Researcher: The binder covers a surface of helices, strands and loops on a GrpB family protein from unclassified Chloroflexota, where charged side chains mix with hydrophobic ones.

The target sequence, possibly one domain of the protein, is: MCSDDPALGLRRGTTVVREYDPRWADEFRHEELLLRRTLGDLASGIEHIGSTAVQGLAAKPVLDIAVALADPSTFAELRRRLEICGYDYRGDLGSEGGHVFAKGPESGRTHYLHLHEAGSDQWRSYLAFRDALRKDRVRRDAYAALKKDLARRFPSDRRSYLAAKATFIRETLALLPRPDPA

The starting nanobody is: QVQLVETGGGLVQTGGSLRLSCKASGRTSNLYYMGWFRQAPGKERDFVAKINLIWESTTYADSVKGRFTISRDNASNMVYLLMNNLKPEDTAVYYCAARLMYSFEEPFDEEVAYWGQGTQVTVSS

This is the structural model for those sequences.
């Protein structure tokens, strides 16, 4: 009766929000081990981010992973190693200088890897937002409700969807003290 | 919707200074950073400087580092670019830009950005 549904997989360009699956943490630990072996000293940090990193938070069944690039000059070698591990380079999608890689076919994306320079604003924002939702169940549940509502209201309007999510993220970050320096 | 209006451009001699201002109005509460780009005739638009509206960190293009300073006034939604020791190669139309934070869960197909109309800066010898 129970189908053996995979923990991860989402067709590119679709919006499906699933209830939290504890296998997402296991899938990250598996991928983290692979990335540590593959990237070595090229990466100064590997973090589970996004909604799948927050216990109890409904999310798209796709892992988001942040990798801190220790030295920007090593990007080409890091990219080569990721491509050998099945990551497809999706380009530099922002003024943050970040790079995005995707794993899995377009019919079933399983991982997105977000590469940023160590200590960048985007790196700090990913971690701060994750940690805020991990510590605040009420805000976590509000984010889940928001995402479900936005998926219903804007199924084909990514700009409106992204703008409303950005508002929640910014408001969440504005309420937090800044993280301590390492 | 966000509207960006630049002021402060003009004609200045080499070695001079100008301060550009950009006022953001409309739905500004979800902006992640604001910054400046410039475009000389026949050239592509180049990054100049940005300030993150959460962390207040600043980033500069190498060509302007040490000469230009970006700052903001959060109460008035103003961002400033103080340009010192101007050179003829700084001649361009300067554009204010603002961007939203990327989604943590979404593919980064597109960054949502807003642009001003631009203000001319001309540096004469």
């Amino acid at each position: 009766m129970c189908s053996d549904d995979p923990a991860l997989g989402l067709r590119r360009g679709t919006t499906v929000v699933r209830e939290y699956d504890p296998r997402w943490a296991d899938e990250f630990r598996h991928e983290e081990l692979l990335l540590r072996r593959t990237l070595g000293d090229l990466a100064s940090g590997i973090e589970h981010i996004g909604s799948t990193a927050v216990q109890g938070l409904a999310a798209k069944p796709v892992l988001d992973i942040a990798v801190a690039l220790a030295d920007p000059s090593t990007f080409a070698e890091l990219r080569r190693r990721l491509e050998i591990c099945g990551y497809d380079y999706r380009g530099d999608l922002g003024s943050e200088g970040g790079h995005v890689f995707a794993k899995g076919p377009e019919s079933g994306r399983t991982h997105y890897l977000h590469l940023h320079e160590a200590g960048s604003d985007q790196w700090r924002s990913y971690l701060a937002f994750r940690d805020a939702l991990r510590k605040d169940r009420v805000r976590r549940d509000a984010y889940a409700a928001l995402k479900k509502d936005l998926a219903r209201r804007f199924p084909s309007d990514r700009r409106s969807y992204l703008a409303a999510k950005a508002t929640f993220i910014r408001e969440t970050l504005a309420l937090l003290p800044r993280p301590d320096p390492a | 919707q966000v509207q960006l209006v630049e002021t402060g451009g003009g004609l200045v001699q080499t070695g001079g200074s100008l301060r550009l201002s950009c006022k953001a109005s409309g739905r500004t509460s979800n902006l992640y950073y604001m910054g400046w780009f410039r475009q000389a005739p026949g050239k592509e638009r180049d990054f100049v400087a940005k300030i993150n509206l959460i962390w207040e960190s600043t980033t500069y293009a190498d060509s302007v580092k040490g000469r230009f300073t970006i700052s903001r006034d959060n109460a008035s939604n103003m961002v400033y670019l103080l340009m010192n020791n101007l050179k003829p190669e700084d001649t361009a139309v300067y554009y204010c830009a603002a961007r939203l934070m990327y989604s943590f869960e979404e593919p980064f197909d597109e960054e949502v950005a807003y642009w001003g109309q631009g203000t001319q800066v001309t540096v004469s010898s």

Modeller: Every structure and binding effect here is computed, and none is measured. Numbering runs sequentially along each chain and follows no antibody scheme.

Researcher: In the binder's CDR1, Y32 hydrogen-bonds to target Q122, S125 and the D121 backbone. What does Y32N do?

Modeller: It ranks worse. N32 holds no steady contact, probably because asparagine is too short to reach those partners.

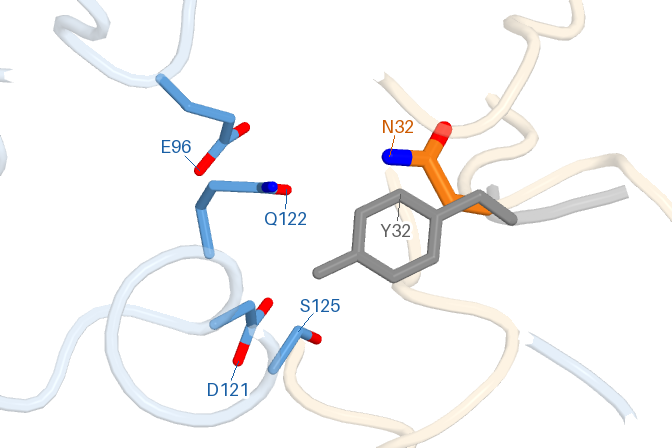
Y32N beside target D121, Q122 and S125, with the old side chain gray, the new one orange and target residues blue. Each close-up shows one of several predicted models, with close polar atoms joined by dashes; only those that persist from model to model count as bonds in the text.

Researcher: What about N52P in CDR2 with S103D, F108D and E110L in CDR3? The original residues contact target D121, K165, V100 and R159, respectively.

Modeller: That variant ranks far worse. It has no reliable placement on the target, so contacts cannot tell us which substitution is responsible.

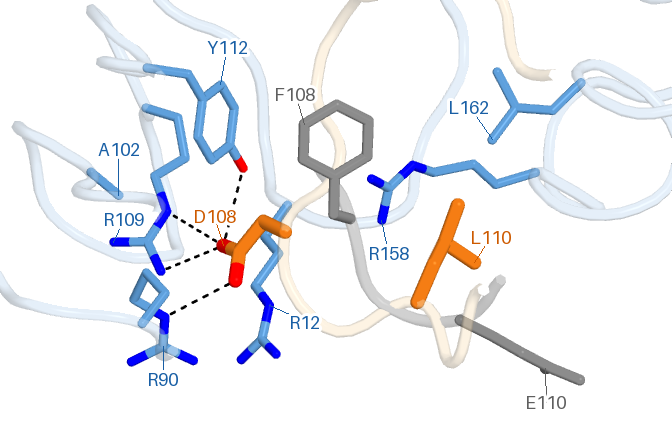
F108D and E110L, with target R90, Y112, R158 and L162.

Researcher: I54 in CDR2 rests against target R170 and L173. How does I54P fare?

Modeller: It is expected to reduce affinity greatly. No convincing bound arrangement emerges. Proline may both sacrifice that packing and distort the loop.

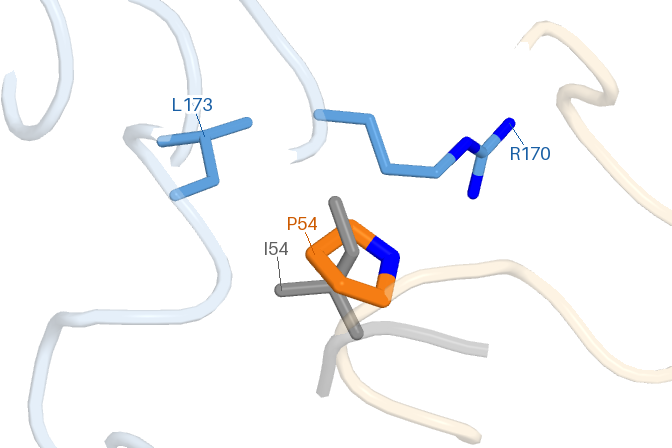
I54P beside target R170 and L173.

Researcher: And Y32K, replacing the tyrosine that bonds to target D121, Q122 and S125?

Modeller: It comes out far behind in the prediction, without a dependable pose. Lysine has length and asparagine has polarity, so the two results suggest that the ring and its hydroxyl matter.

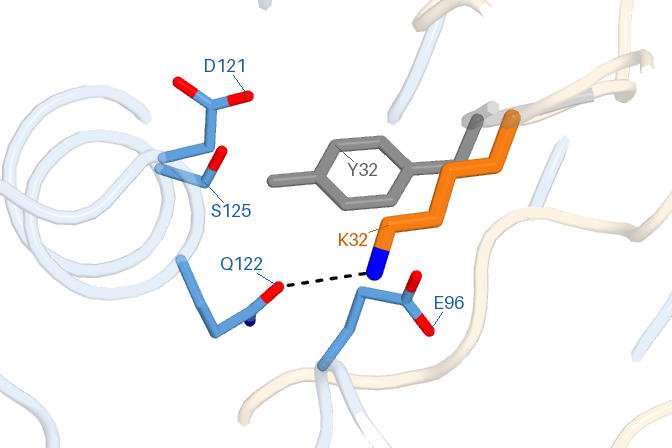
Y32K near target E96, D121, Q122 and S125.

Researcher: Suppose Y32W comes with Y33A, I54A and S57A. Besides the Y32 and I54 contacts, this involves Y33's with target S95 and E96, and S57's hydrogen bond to target D121.

Modeller: This is a far poorer predicted binder, and its placement is uncertain. Trimming three contacting side chains may remove too much support, but tryptophan's own effect cannot be separated.

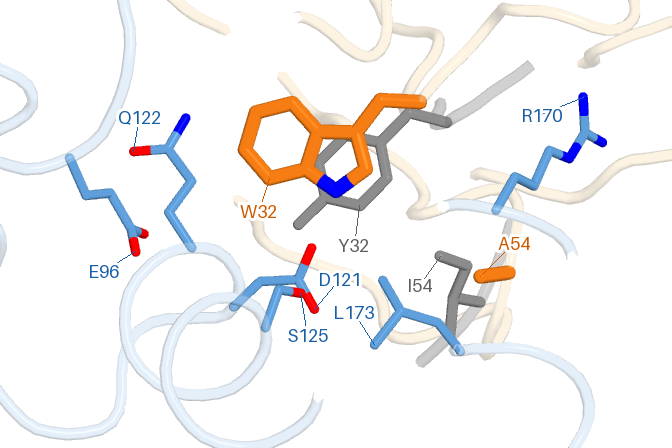
Y32W and I54A, with target D121, S125, R170 and L173.

Researcher: In CDR3, F104 packs against target S125, Y126, F129 and I169, while D109 forms a salt bridge with target R158. What happens with F104L and D109R?

Modeller: The pair ranks better and becomes the incumbent, the design that further substitutions build on. L104 keeps target Y126 and F129, and binder R109 lies against target L93. Binder Y33 and K50 gain hydrogen bonds to target D121 and S95, respectively. Those gains may outweigh the lost salt bridge, though neither substitution can be credited alone.

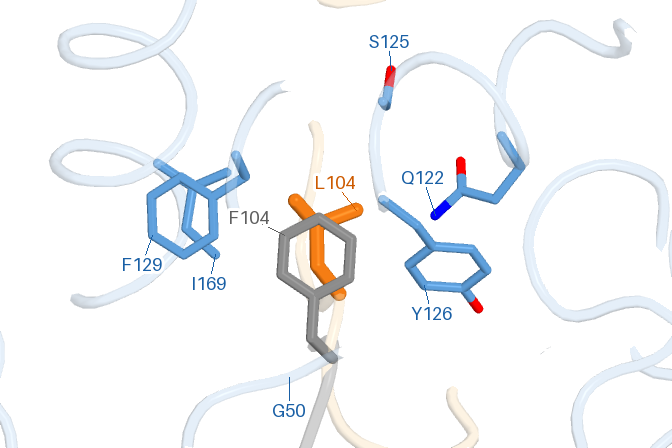
F104L among target S125, Y126, F129 and I169.

Researcher: In this incumbent, Y102 of CDR3 has no stable partner. What does Y102R change?

Modeller: It is predicted to be harmless, ranking about the same, and is not carried forward. R102 hydrogen-bonds to the target's L93 backbone and touches L93 and G97, so extra contacts need not improve a design.

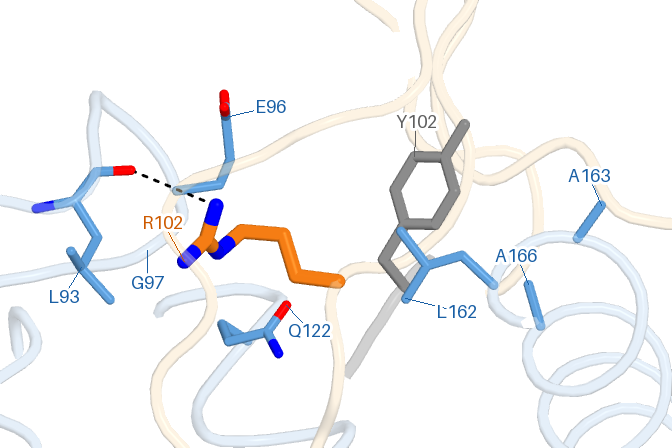
Y102R near target L93, E96 and G97.

Researcher: How about L31I with W55Y? Binder L31 bonds through its backbone to target R170. W55 in CDR2 covers target D121, R124, S125, A128 and P179.

Modeller: The variant comes out behind in the prediction. I31 keeps the backbone bond. Y55 still bonds to target S125 but loses A128 and the bond to the D121 backbone. The smaller ring plausibly covers this helix less well, although L31I may contribute.

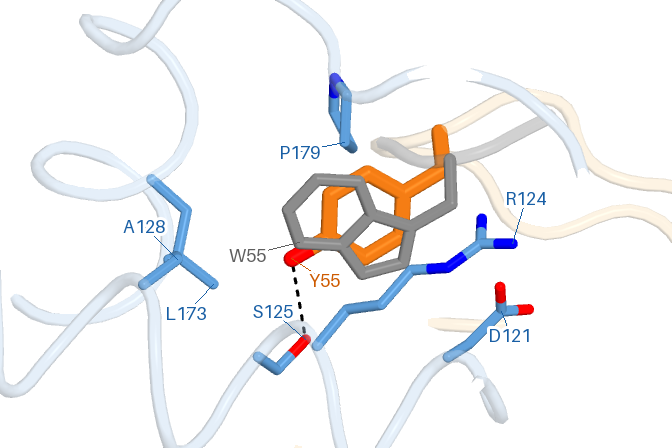
W55Y beside target D121, R124, S125, A128 and P179.

Researcher: And W55E at that same patch, together with E105T? E105 in CDR3 forms salt bridges with target K147 and K165 and hydrogen bonds with S51 and Y143.

Modeller: Together they are predicted to be harmful. The pose shifts, and T105 only grazes the target. E55 pairs with target R124 but sits near the negative D121. Charge repulsion and the lost lysine bridges are both plausible costs.

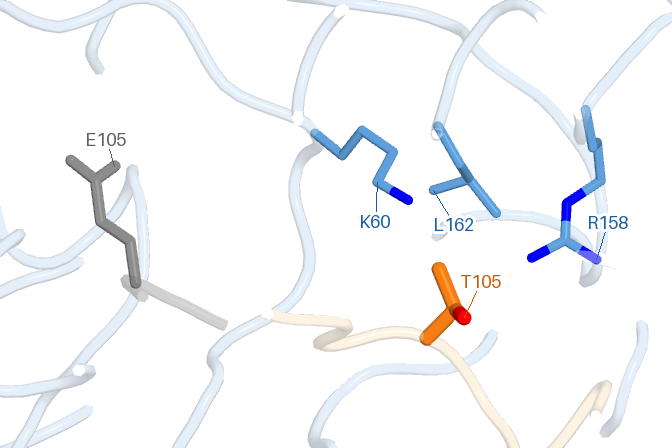
E105T near target K60, R158 and L162, with the old binder overlaid on the new pose.

Researcher: Consider L53Y, I54W, M101W and E111W. Binder L53 and E111 only brush target R170 and R159, respectively. I54 meets target R170 and L173, and M101 meets I169 and L173.

Modeller: This ranks far worse. All three tryptophans find packing partners, yet binder L31 loses its bond to target R170, and Y33 loses target D121. The added bulk may displace CDR1.

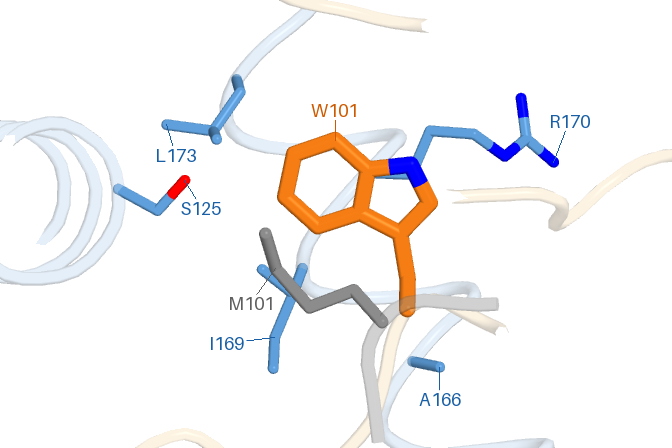
M101W beside target A166, I169, R170 and L173.

Researcher: What about M101F, Y102R, L104F and P107V, all in CDR3? M101 touches target I169 and L173, Y102 has no steady partner, L104 touches target Y126 and F129, and P107 touches target V100 and Y112.

Modeller: This is a better predicted binder and the new incumbent. F101 packs against target Q122, S125, Y126 and I169, and the restored F104 against I49, G50, D64, Y126 and F129. R102 hydrogen-bonds to target H116 and Y126, while V107 meets target L162. The two rings may fill the space around Y126 well. Y102R was neutral alone, so any benefit from it would depend on the other substitutions.

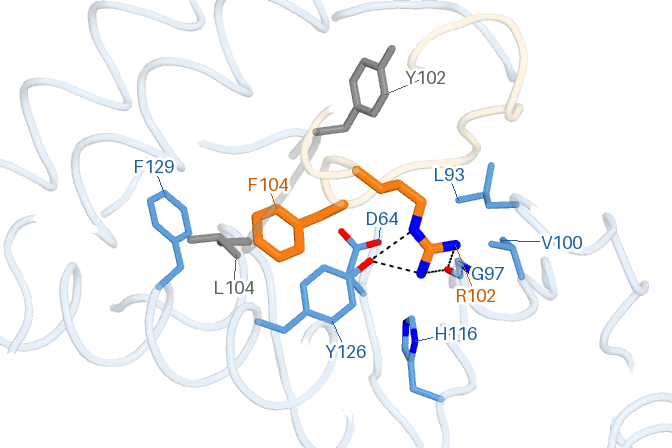
L104F and Y102R near target D64, H116, Y126 and F129, with the old binder overlaid on the new pose.

Researcher: Binder Y33 now only skims target E96, D121 and Q122, and F101 has the packing you describe. What do Y33N and F101Q do?

Modeller: They are expected to reduce affinity sharply. N33 grazes target E96, while Q101 bonds to target S125 and touches A166 and I169. Binder Y32 and N52 lose their bonds to target S125 and D121, respectively. A polar amide may be a poor substitute for the ring against Y126, but the pair leaves that unproven.

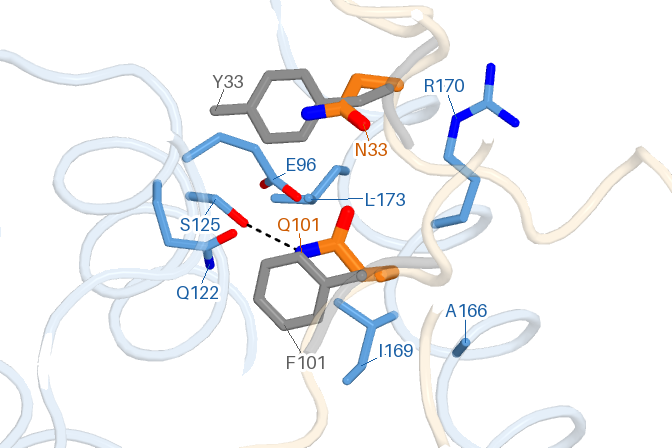
F101Q and Y33N, with target E96, Q122, S125 and I169.

Researcher: R99 in CDR3 hydrogen-bonds to target Q122. How does the charge reversal R99E fare?

Modeller: It comes out ahead in the prediction and joins the incumbent. E99 sits near target E96, a like charge, so its own contacts do not explain this. The benefit may be indirect: although some contacts disappear, binder Y33 regains its bond to target D121, and R102 bonds to the backbones of target L93 and G94.

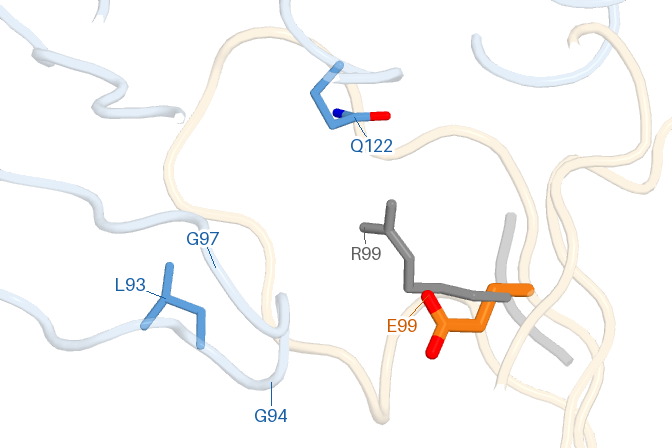
R99E with target L93, G94, G97 and Q122.

Researcher: S29 in CDR1 makes glancing contact with target R170. What about S29R?

Modeller: It ranks about level, so the incumbent keeps serine. Arginine also hardly reaches R170, which suggests a peripheral position.

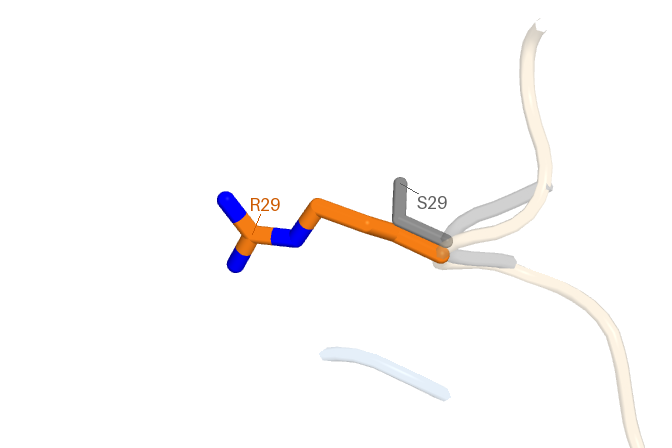
S29R, with no target residue close enough to draw.

Researcher: And E106N with A113V in CDR3? E106 forms salt bridges with target R12, R90 and R109, while the A113 backbone bonds to target R159.

Modeller: That variant ranks worse. N106 retains only a backbone bond to target R158, and V113 loses the R159 bond. Removing the acid from an arginine cluster is a likely cost, though valine may share the responsibility.

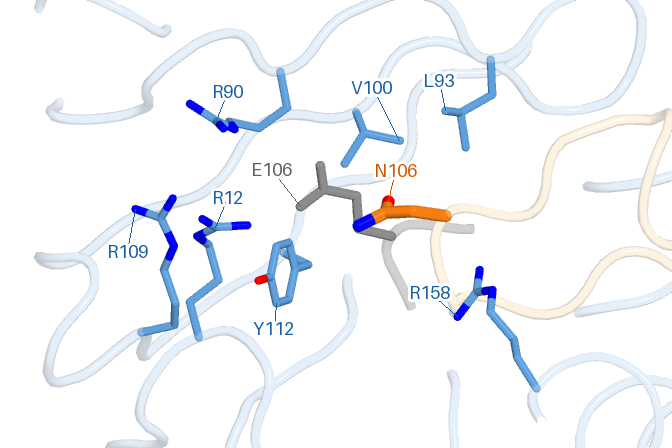
E106N among target R12, R90, R109 and R158.

Researcher: Which design is best overall?

Modeller: The one carrying R99E, M101F, Y102R, P107V and D109R, all in CDR3, with position 104 back at phenylalanine. It ranks far better than the start, and its interface is predicted with confidence.

Its sequence is: QVQLVETGGGLVQTGGSLRLSCKASGRTSNLYYMGWFRQAPGKERDFVAKINLIWESTTYADSVKGRFTISRDNASNMVYLLMNNLKPEDTAVYYCAAELFRSFEEVFREEVAYWGQGTQVTVSS

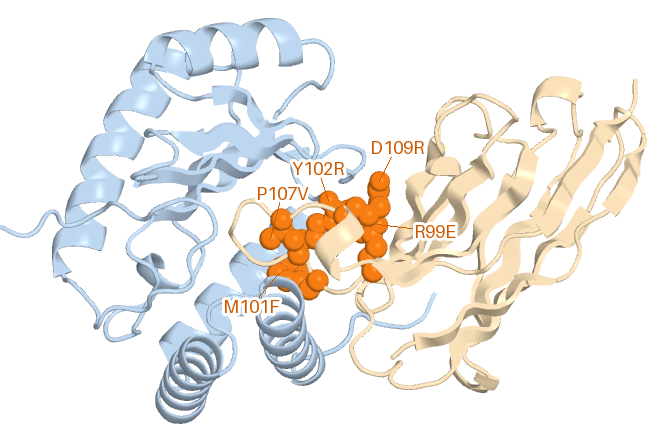
The final complex, with the target pale blue, the binder pale orange and side chains that differ from the start as orange spheres.

Researcher: What does this target want from a binder?

Modeller: The predictions favor keeping binder Y32 and W55 against the target helix bearing D121 and S125, supported by hydrogen bonds from Y33, N52 and S57, with hydrophobic I54 against target R170 and L173.

In CDR3, they favor phenylalanine at 101 and a hydrophobic residue at 104 around target Y126, plus glutamates at 105 and 106 facing the target's lysines and arginines. Binder R102 and R109 engage the target loop around L93, and V107 covers target L162. These preferences rest on combined substitutions, whereas glutamate over arginine at 99 is supported by a single one.

The predictions argue against asparagine or lysine at 32 and proline at 54. With less certainty about individual causes, they also disfavor shrinking W55, making 101 polar, removing the acids at 105 and 106, or adding several bulky rings at once.